# Reading a nanobody interface on a RelE/ParE family toxin

The surface this binder covers is mostly helical, with some strand and loop alongside. It belongs to a type II toxin-antitoxin system RelE/ParE family toxin from Roseateles, and the sequence may represent just one domain.

Target: MRFALSTQAFHDLAAILDRIRAENPLAAERYGRLFRRTFGTLAAMPGIGTRADGAGTLEFTFQRNYRIVYRPAGSTIWITRVVHVARMRSHALGSG

Starting nanobody (VHH): QVQLQESGGGLVQAGGSLRLSCTVSGRSISSYPMGWFRQAAGKGREFVAAMSSIGGFTYHTDSVKGRFTISKDSAKNTMYLQMNSLKPEDTAVYYCAHPRRGRPILKPSSVDNWGQGTQVTVSS

Co-folded model of the target and the binder:
């Protein structure tokens, strides 16, 4: 099974990595490799994510800071969003 | 000061393949996302494919998915577009593009630098 990025996921990921590069270029390179490895893992084992809203939509938390939203379709795992958790903070979780 | 030079265009029969190259000078291709656009006669420039600056992530427009592959060689400061299973609809002038840092590269208006273009003609 392979992974592919939707238009929005590509934009999400590019923006995230560019922001990290502005602060720490070595960290940006490391995160790029880790994201790619994680997408490969989701393609190999799609069931490790938790169910999200929407039919067939799953999500996986990456490095505590990001939520990868994805959907299996045929032989492809579609990465549909990559969202920074801080933008979605919930006071109900008590984590700040 | 960024200069982009496309090459590799030509005439090919439907079902054939071409590889386009875009050599960049004045900047490292590792510092910017890069992309390919095309312009068919009488049409505006349309997005074809893009590659992120970090991590090698790619996106291809729906009409070329599975047929075209964007890639780069950082040592040669060159971006490529491998085009397989070509169709007459792919006939266009192909441009490599160097957008502003941090901007989407899916629209012509987000491009800072264009190459001169290379003609691809696919005959039936």
């Amino acid at each position: 099974m392979r992974f592919a990025l939707s238009t929005q996921a590509f934009h999400d990921l590019a923006a995230i990595l560019d922001r990290i590069r502005a602060e720490n270029p070595l960290a940006a390179e490391r995160y790029g490799r880790l994201f790619r490895r994680t997408f490969g893992t989701l393609a190999a084992m799609p069931g490790i994510g938790t169910r999200a809203d929407g039919a067939g939509t799953l999500e996986f938390t990456f490095q505590r800071n990001y939520r990868i939203v994805y959907r299996p379709a045929g032989s492809t795992i579609w990465i549909t969003r990559v969202v920074h958790v801080a933008r979605m903070r919930s006071h109900a979780l008590g984590s700040g | 000061q960024v200069q982009l030079q496309e090459s590799g265009g030509g005439l090919v029969q439907a079902g054939g393949s071409l590889r386009l190259s875009c050599t960049v000078s004045g900047r490292s291709i590792s510092s910017y996302p890069m992309g390919w656009f095309r312009q068919a006669a009488g049409k505006g420039r349309e997005f074809v494919a893009a590659m992120s600056s970090i991590g090698g992530f790619t996106y291809h427009t729906d009409s070329v998915k599975g047929r075209f592959t964007i890639s780069k060689d950082s040592a040669k400061n060159t971006m490529y577009l491998q085009m397989n299973s070509l169709k007459p609809e792919d006939t266009a002038v192909y441009y490599c593009a160097h957008p502003r840092r941090g901007r989407p590269i899916l629209k012509p208006s987000s491009v800072d630098n264009w190459g001169q273009g290379t003609q691809v003609t696919v005959s039936s």

All structures and binding outcomes here come from computation, and none has been measured. Numbering runs sequentially along each chain, without an antibody scheme. Each variant mutates the incumbent, the best binder so far, and is compared with it.

## 1. G55T

Q: Consider G55T in CDR2. Does it raise, lower, or preserve predicted binding?

A: It lowers it. The backbone of G55 hydrogen-bonds to target R36, but with threonine the complex cannot be placed reliably. A branched side chain may crowd the site or strain a turn that suits glycine. G55 stays.

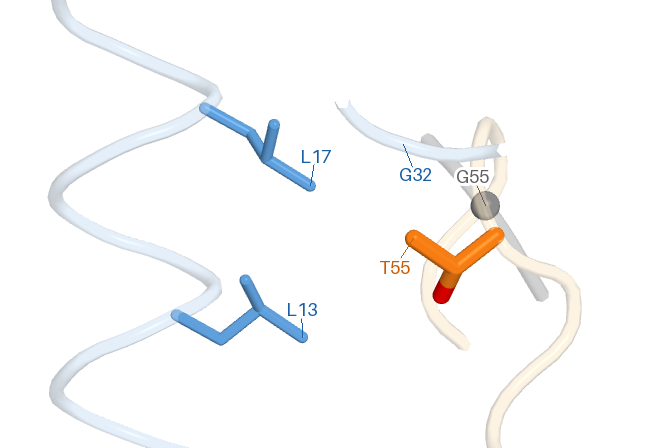
G55T near target L13, L17 and G32, with the old side chain gray, the new one orange and target residues blue. Dashes in these pictures mark polar contacts in a single prediction; a bond that most other predictions lack is treated as absent in the text.

## 2. S31Q and F57K

Q: True or false: S31Q in CDR1 with F57K in CDR2 strengthens predicted binding.

A: False; it gets much weaker. In the incumbent, the S31 backbone hydrogen-bonds to target R21, and F57 nestles among target L5, L13, L17, F35, R36 and F39. The variant has no dependable pose. Charge in that largely hydrophobic pocket is a plausible cause, though the mutations are not separated. Both are dropped.

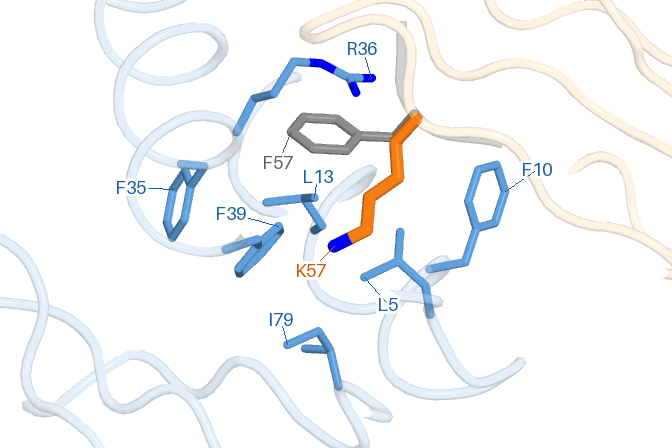
F57K, laid onto the earlier design's pose, near target L5, F10, L13, F35, R36 and F39.

## 3. R101K

Q: Evaluate R101K in CDR3: better binder, worse binder, or equivalent?

A: Equivalent, by prediction. Neither residue makes lasting contact with the target, and both are positively charged, so little changes. The incumbent keeps R101.

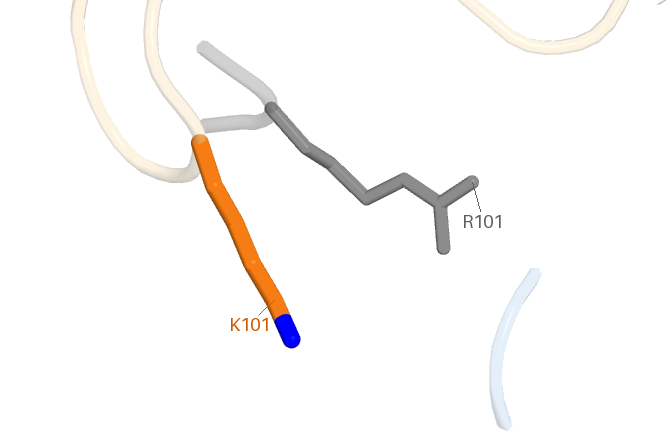
R101K, with the old binder laid onto the new pose and no target residue close enough to draw.

## 4. F57V

Q: Consider F57V. Does it raise, lower, or preserve modelled binding?

A: It lowers it sharply, and no trustworthy pose emerges. Valine is hydrophobic but probably too short to span the target pocket that the ring fills, from L5 to F39. F57 stays.

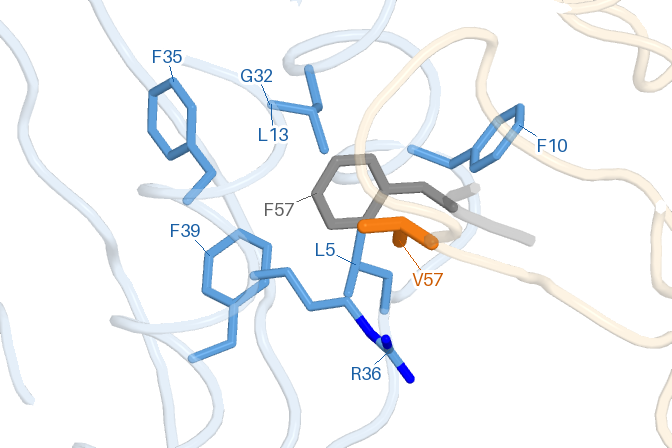
F57V among target L5, F10, L13, G32, F35, R36 and F39.

## 5. F57P and G102L

Q: True or false: F57P with G102L in CDR3 strengthens predicted binding.

A: False; it falls steeply, and the binder's placement becomes uncertain. G102 has no persistent target contact to lose, whereas proline removes the pocket-filling ring and constrains the CDR2 backbone. That makes F57P the likelier cause, without clearing G102L. Neither is kept.

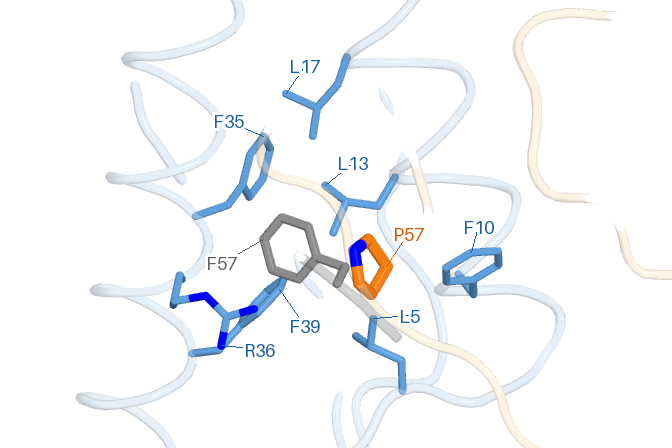
F57P, laid onto the earlier design's pose, near target L5, L13, L17, F35, R36 and F39.

## 6. Y59N and L106Q

Q: Evaluate Y59N in CDR2 with L106Q in CDR3: better binder, worse binder, or equivalent?

A: A much better binder, as predicted. Y59 lies against target S6, T7 and F10 and hydrogen-bonds to T7. The smaller N59 still touches F10 but bonds to the backbone of target L5. Position 106 moves its contact from target H11 to T7. Amides may suit this fairly polar edge, although this comparison cannot divide the credit. Both mutations enter the incumbent.

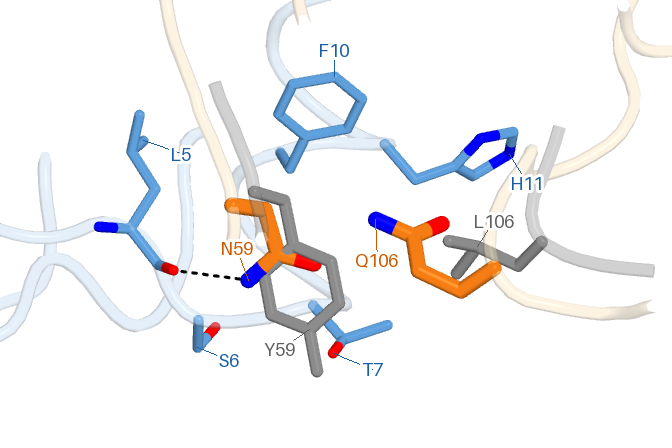
Y59N and L106Q beside target L5, S6, T7, F10 and H11.

## 7. G56F

Q: Consider G56F in CDR2. Does it raise, lower, or preserve computed binding?

A: It lowers it. The backbone hydrogen bond to target R36 survives, and the ring finds no new partner. The contacts do not explain the loss; the loop may prefer glycine's flexibility. G56 stays.

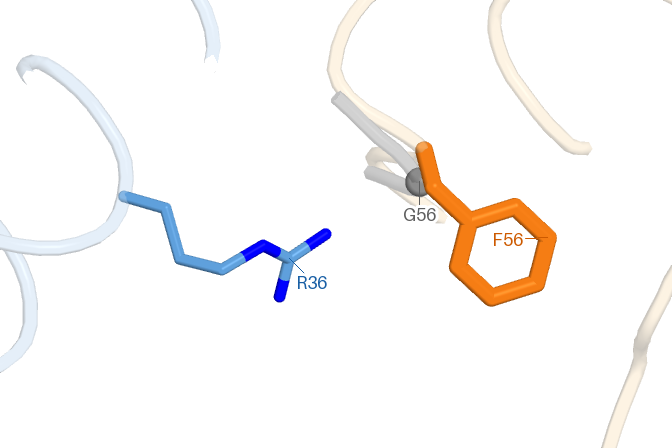
G56F beside target R36.

## 8. G56S and F57L

Q: True or false: G56S with F57L strengthens predicted binding.

A: False; it weakens greatly, with no reliable pose. The pair alters both the glycine whose backbone bonds to target R36 and the ring in the pocket, which in this incumbent also touches target G32. Either could be responsible, and both are discarded.

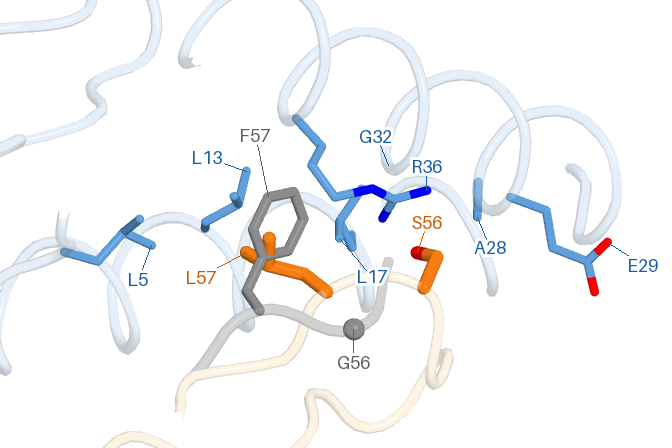
G56S and F57L near target L5, L13, L17, E29, G32 and R36.

## 9. F57L

Q: Evaluate F57L alone: better binder, worse binder, or equivalent?

A: A far worse binder in the model, again without a settled pose. F57L is therefore damaging even without G56S. Leucine is hydrophobic, but apparently cannot replace a broad, flat ring between the target's helices. F57 stays.

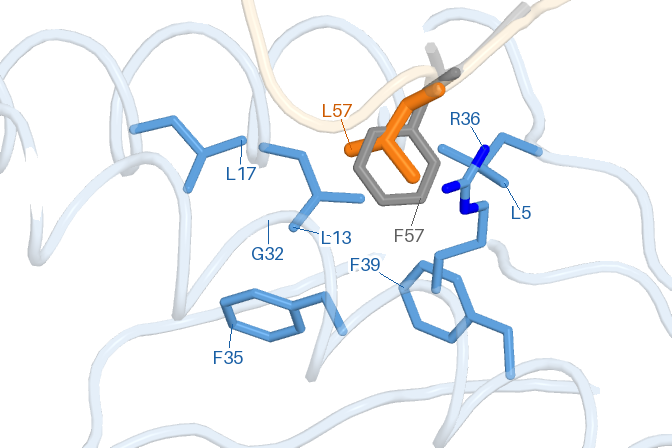
F57L among target L5, L13, L17, G32, F35, R36 and F39.

## 10. I54Y and P104S

Q: Consider I54Y in CDR2 with P104S in CDR3. Do they raise, lower, or preserve predicted binding?

A: They lower it. Like isoleucine, Y54 meets target L17, R21, A28 and E29; like proline, S104 meets target H11. Elsewhere, binder Y32 and F57 gain contact with target R21 and F10, respectively. However, the hydrogen bonds from the binder's S30 backbone to target R21 and from N59 to target L5 disappear, as does binder K65's contact with target W78. Extra bulk or a looser CDR3 may unsettle the fit. Neither mutation is kept.

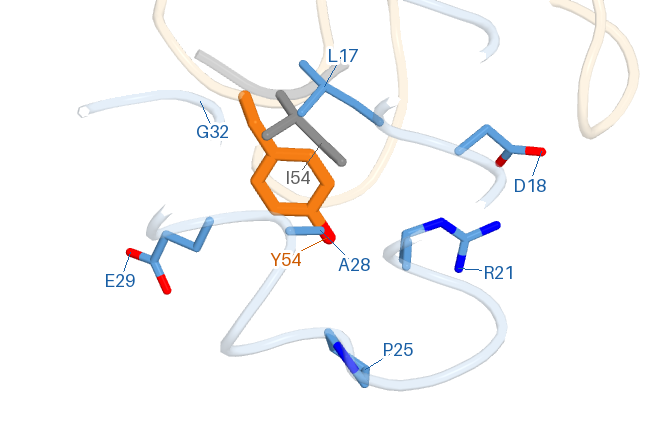
I54Y near target L17, D18, R21, A28 and E29.

## 11. N59Q

Q: True or false: N59Q strengthens predicted binding.

A: False; it is essentially unchanged. The longer amide still touches target F10, but trades the hydrogen bond to target L5 for bonding and contact with T7. Binder F57 loses touch with target G32. Either amide arrangement seems acceptable, and the incumbent retains N59.

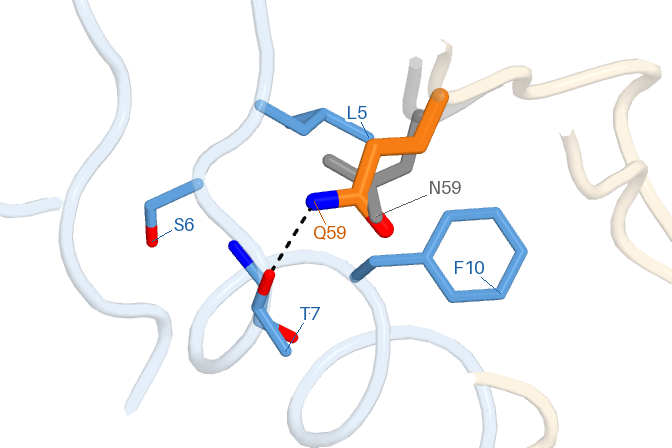
N59Q beside target L5, S6, T7 and F10.

## 12. Q106L

Q: Evaluate the reversion Q106L: better binder, worse binder, or equivalent?

A: A worse binder, by prediction. Leucine touches target H11 as well as T7, yet the binder's S30 loses its backbone bond to target R21, and F57 trades target G32 for F10. This isolates a benefit of glutamine when N59 is present, perhaps because it suits polar neighbors. Q106 stays.

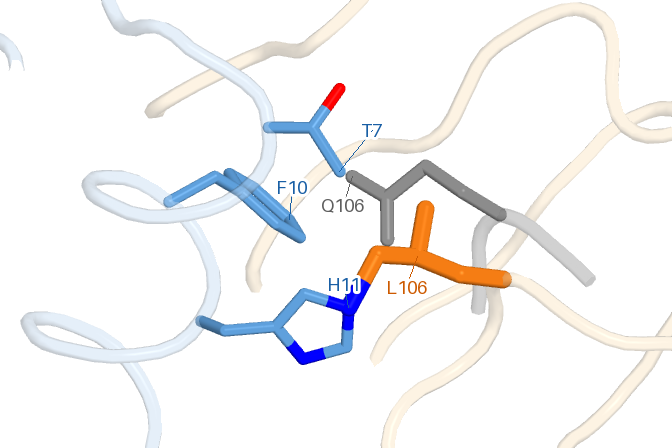
Q106L beside target T7, F10 and H11.

## 13. P33T

Q: Consider P33T in CDR1. Does it raise, lower, or preserve modelled binding?

A: It raises it. Proline only grazes target F10, while threonine rests against the ring. The closer fit probably helps, and freeing the backbone may too. T33 joins the incumbent.

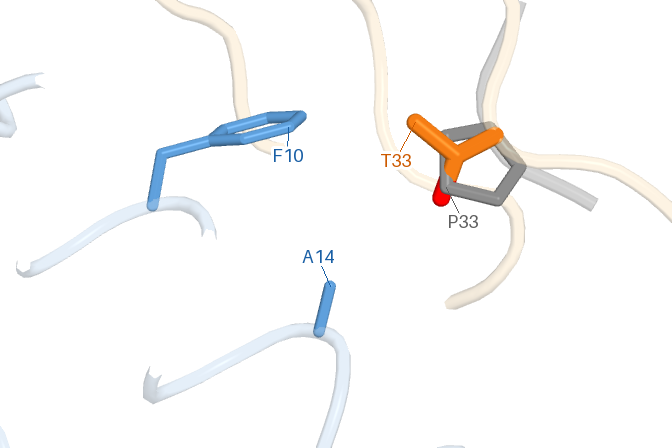
P33T near target F10 and A14.

## 14. S52T

Q: True or false: S52T in CDR2 strengthens predicted binding.

A: True, it improves. Serine touches target F10, and threonine reaches A14 as well. The added methyl group plausibly fills a small gap along the helix while the hydroxyl is retained. T52 is carried forward.

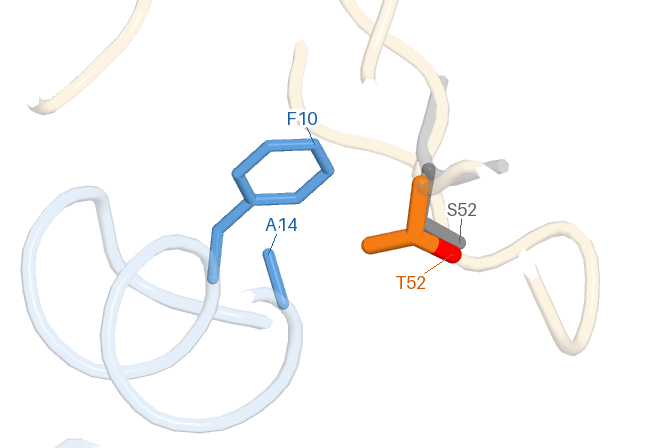
S52T beside target F10 and A14.

## 15. I54V and R103G

Q: Evaluate I54V with R103G in CDR3: better binder, worse binder, or equivalent?

A: A worse binder, as computed. Valine keeps target L17, A28 and E29 but no longer reaches R21. Glycine gives up R103's faint contact with target H11, and binder N59 loses its bond to target L5. Shortening either side chain could contribute. The incumbent stands.

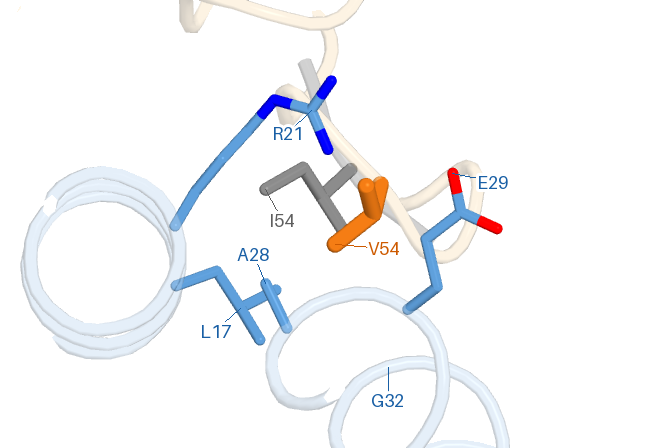
I54V near target L17, R21, A28, E29 and G32.

## 16. F57L with T33 and T52 present

Q: Consider F57L in the current incumbent. Does it raise, lower, or preserve predicted binding?

A: It lowers it greatly. This time there is a pose to inspect: leucine touches target L13, L17, R36 and F39 but misses L5, G32 and F35. Binder G56 also loses its backbone bond to target R36. This supports the inference that leucine underfills the pocket. F57 stays.

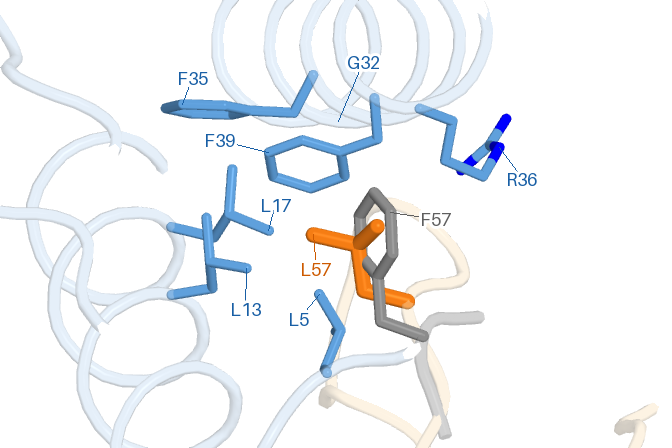
F57L among target L5, L13, L17, G32, F35, R36 and F39.

## 17. T52I and G55V

Q: True or false: T52I with G55V strengthens predicted binding.

A: False; it becomes much weaker. I52 adds target L13 to F10 and A14, while V55 keeps the backbone bond to target R36 and adds L17 and G32. But the binder shifts. Its Y32, F57 and R101 pick up target R21, F10 and A22, respectively, while its S30 and S53 lose hydrogen bonds to target R21 and D18, and T33 leaves target F10. Bulk at either position may push the loops out of register. Both mutations are dropped.

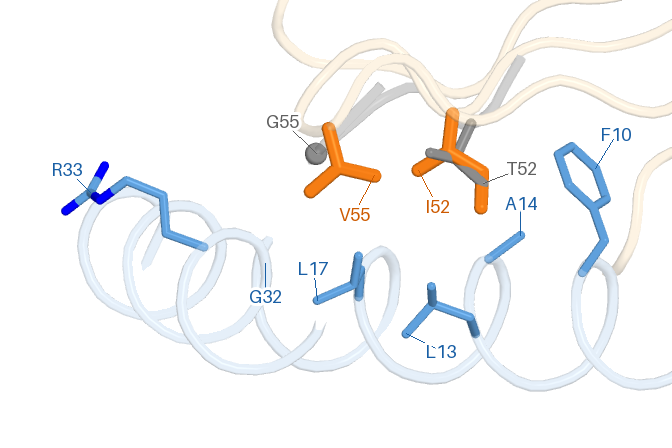
T52I and G55V near target F10, L13, A14, L17 and G32.

## 18. A50G

Q: Evaluate A50G in CDR2: better binder, worse binder, or equivalent?

A: A far worse binder, by prediction. Alanine's methyl group sits against target F10, which glycine hardly reaches. Binder I54 also loses target L17. New hydrogen bonds, from binder T33 to target D18 and from N59 to target T7, do not compensate. Removing the methyl probably leaves a gap or loosens the backbone. A50 stays.

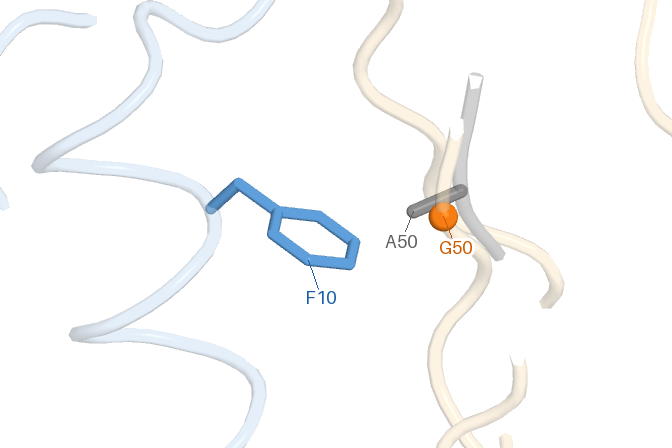
A50G beside target F10.

## What the predictions favor

The best design overall is the incumbent from variant 14, carrying P33T, S52T, Y59N and L106Q. Its interface is modelled with confidence, and its predicted binding is far better than the starting nanobody's.

Final sequence: QVQLQESGGGLVQAGGSLRLSCTVSGRSISSYTMGWFRQAAGKGREFVAAMTSIGGFTNHTDSVKGRFTISKDSAKNTMYLQMNSLKPEDTAVYYCAHPRRGRPIQKPSSVDNWGQGTQVTVSS

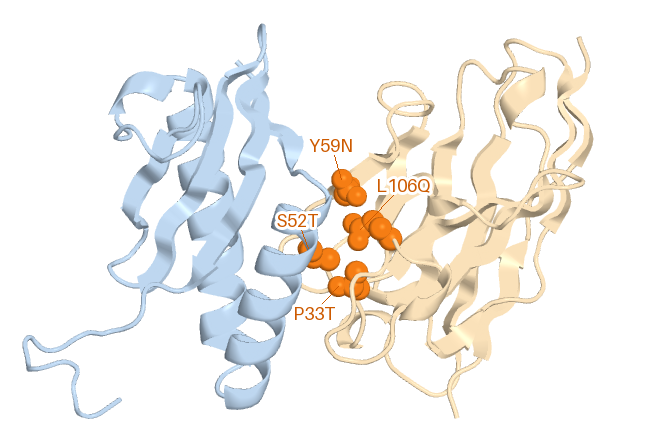
The whole final complex, with the target pale blue, the binder pale orange and side chains that differ from the start as orange spheres.

The predictions favor phenylalanine at binder position 57, filling the target pocket of L5, L13, L17, G32, F35, R36 and F39. Around target F10 they favor small, close-fitting side chains: the binder's T33, A50 and T52. At the edge formed by target L5 and T7, they favor glutamine at binder position 106 and accept either asparagine or glutamine at 59.

The binder's G55 and G56 are best kept, with their backbones bonded to target R36. Binder I54 covers target L17, R21, A28 and E29, though it is only ever mutated alongside another residue. Binder S53 supplies hydrogen bonds to target D18 and R21, and the S30 backbone bonds to R21, but neither position is tested.

The changes to avoid are smaller or charged residues at binder position 57, bulk at 55 or 56, and loss of the methyl at 50. New contacts alone do not raise predicted binding; this target appears to reward filling small gaps while CDR2 stays seated.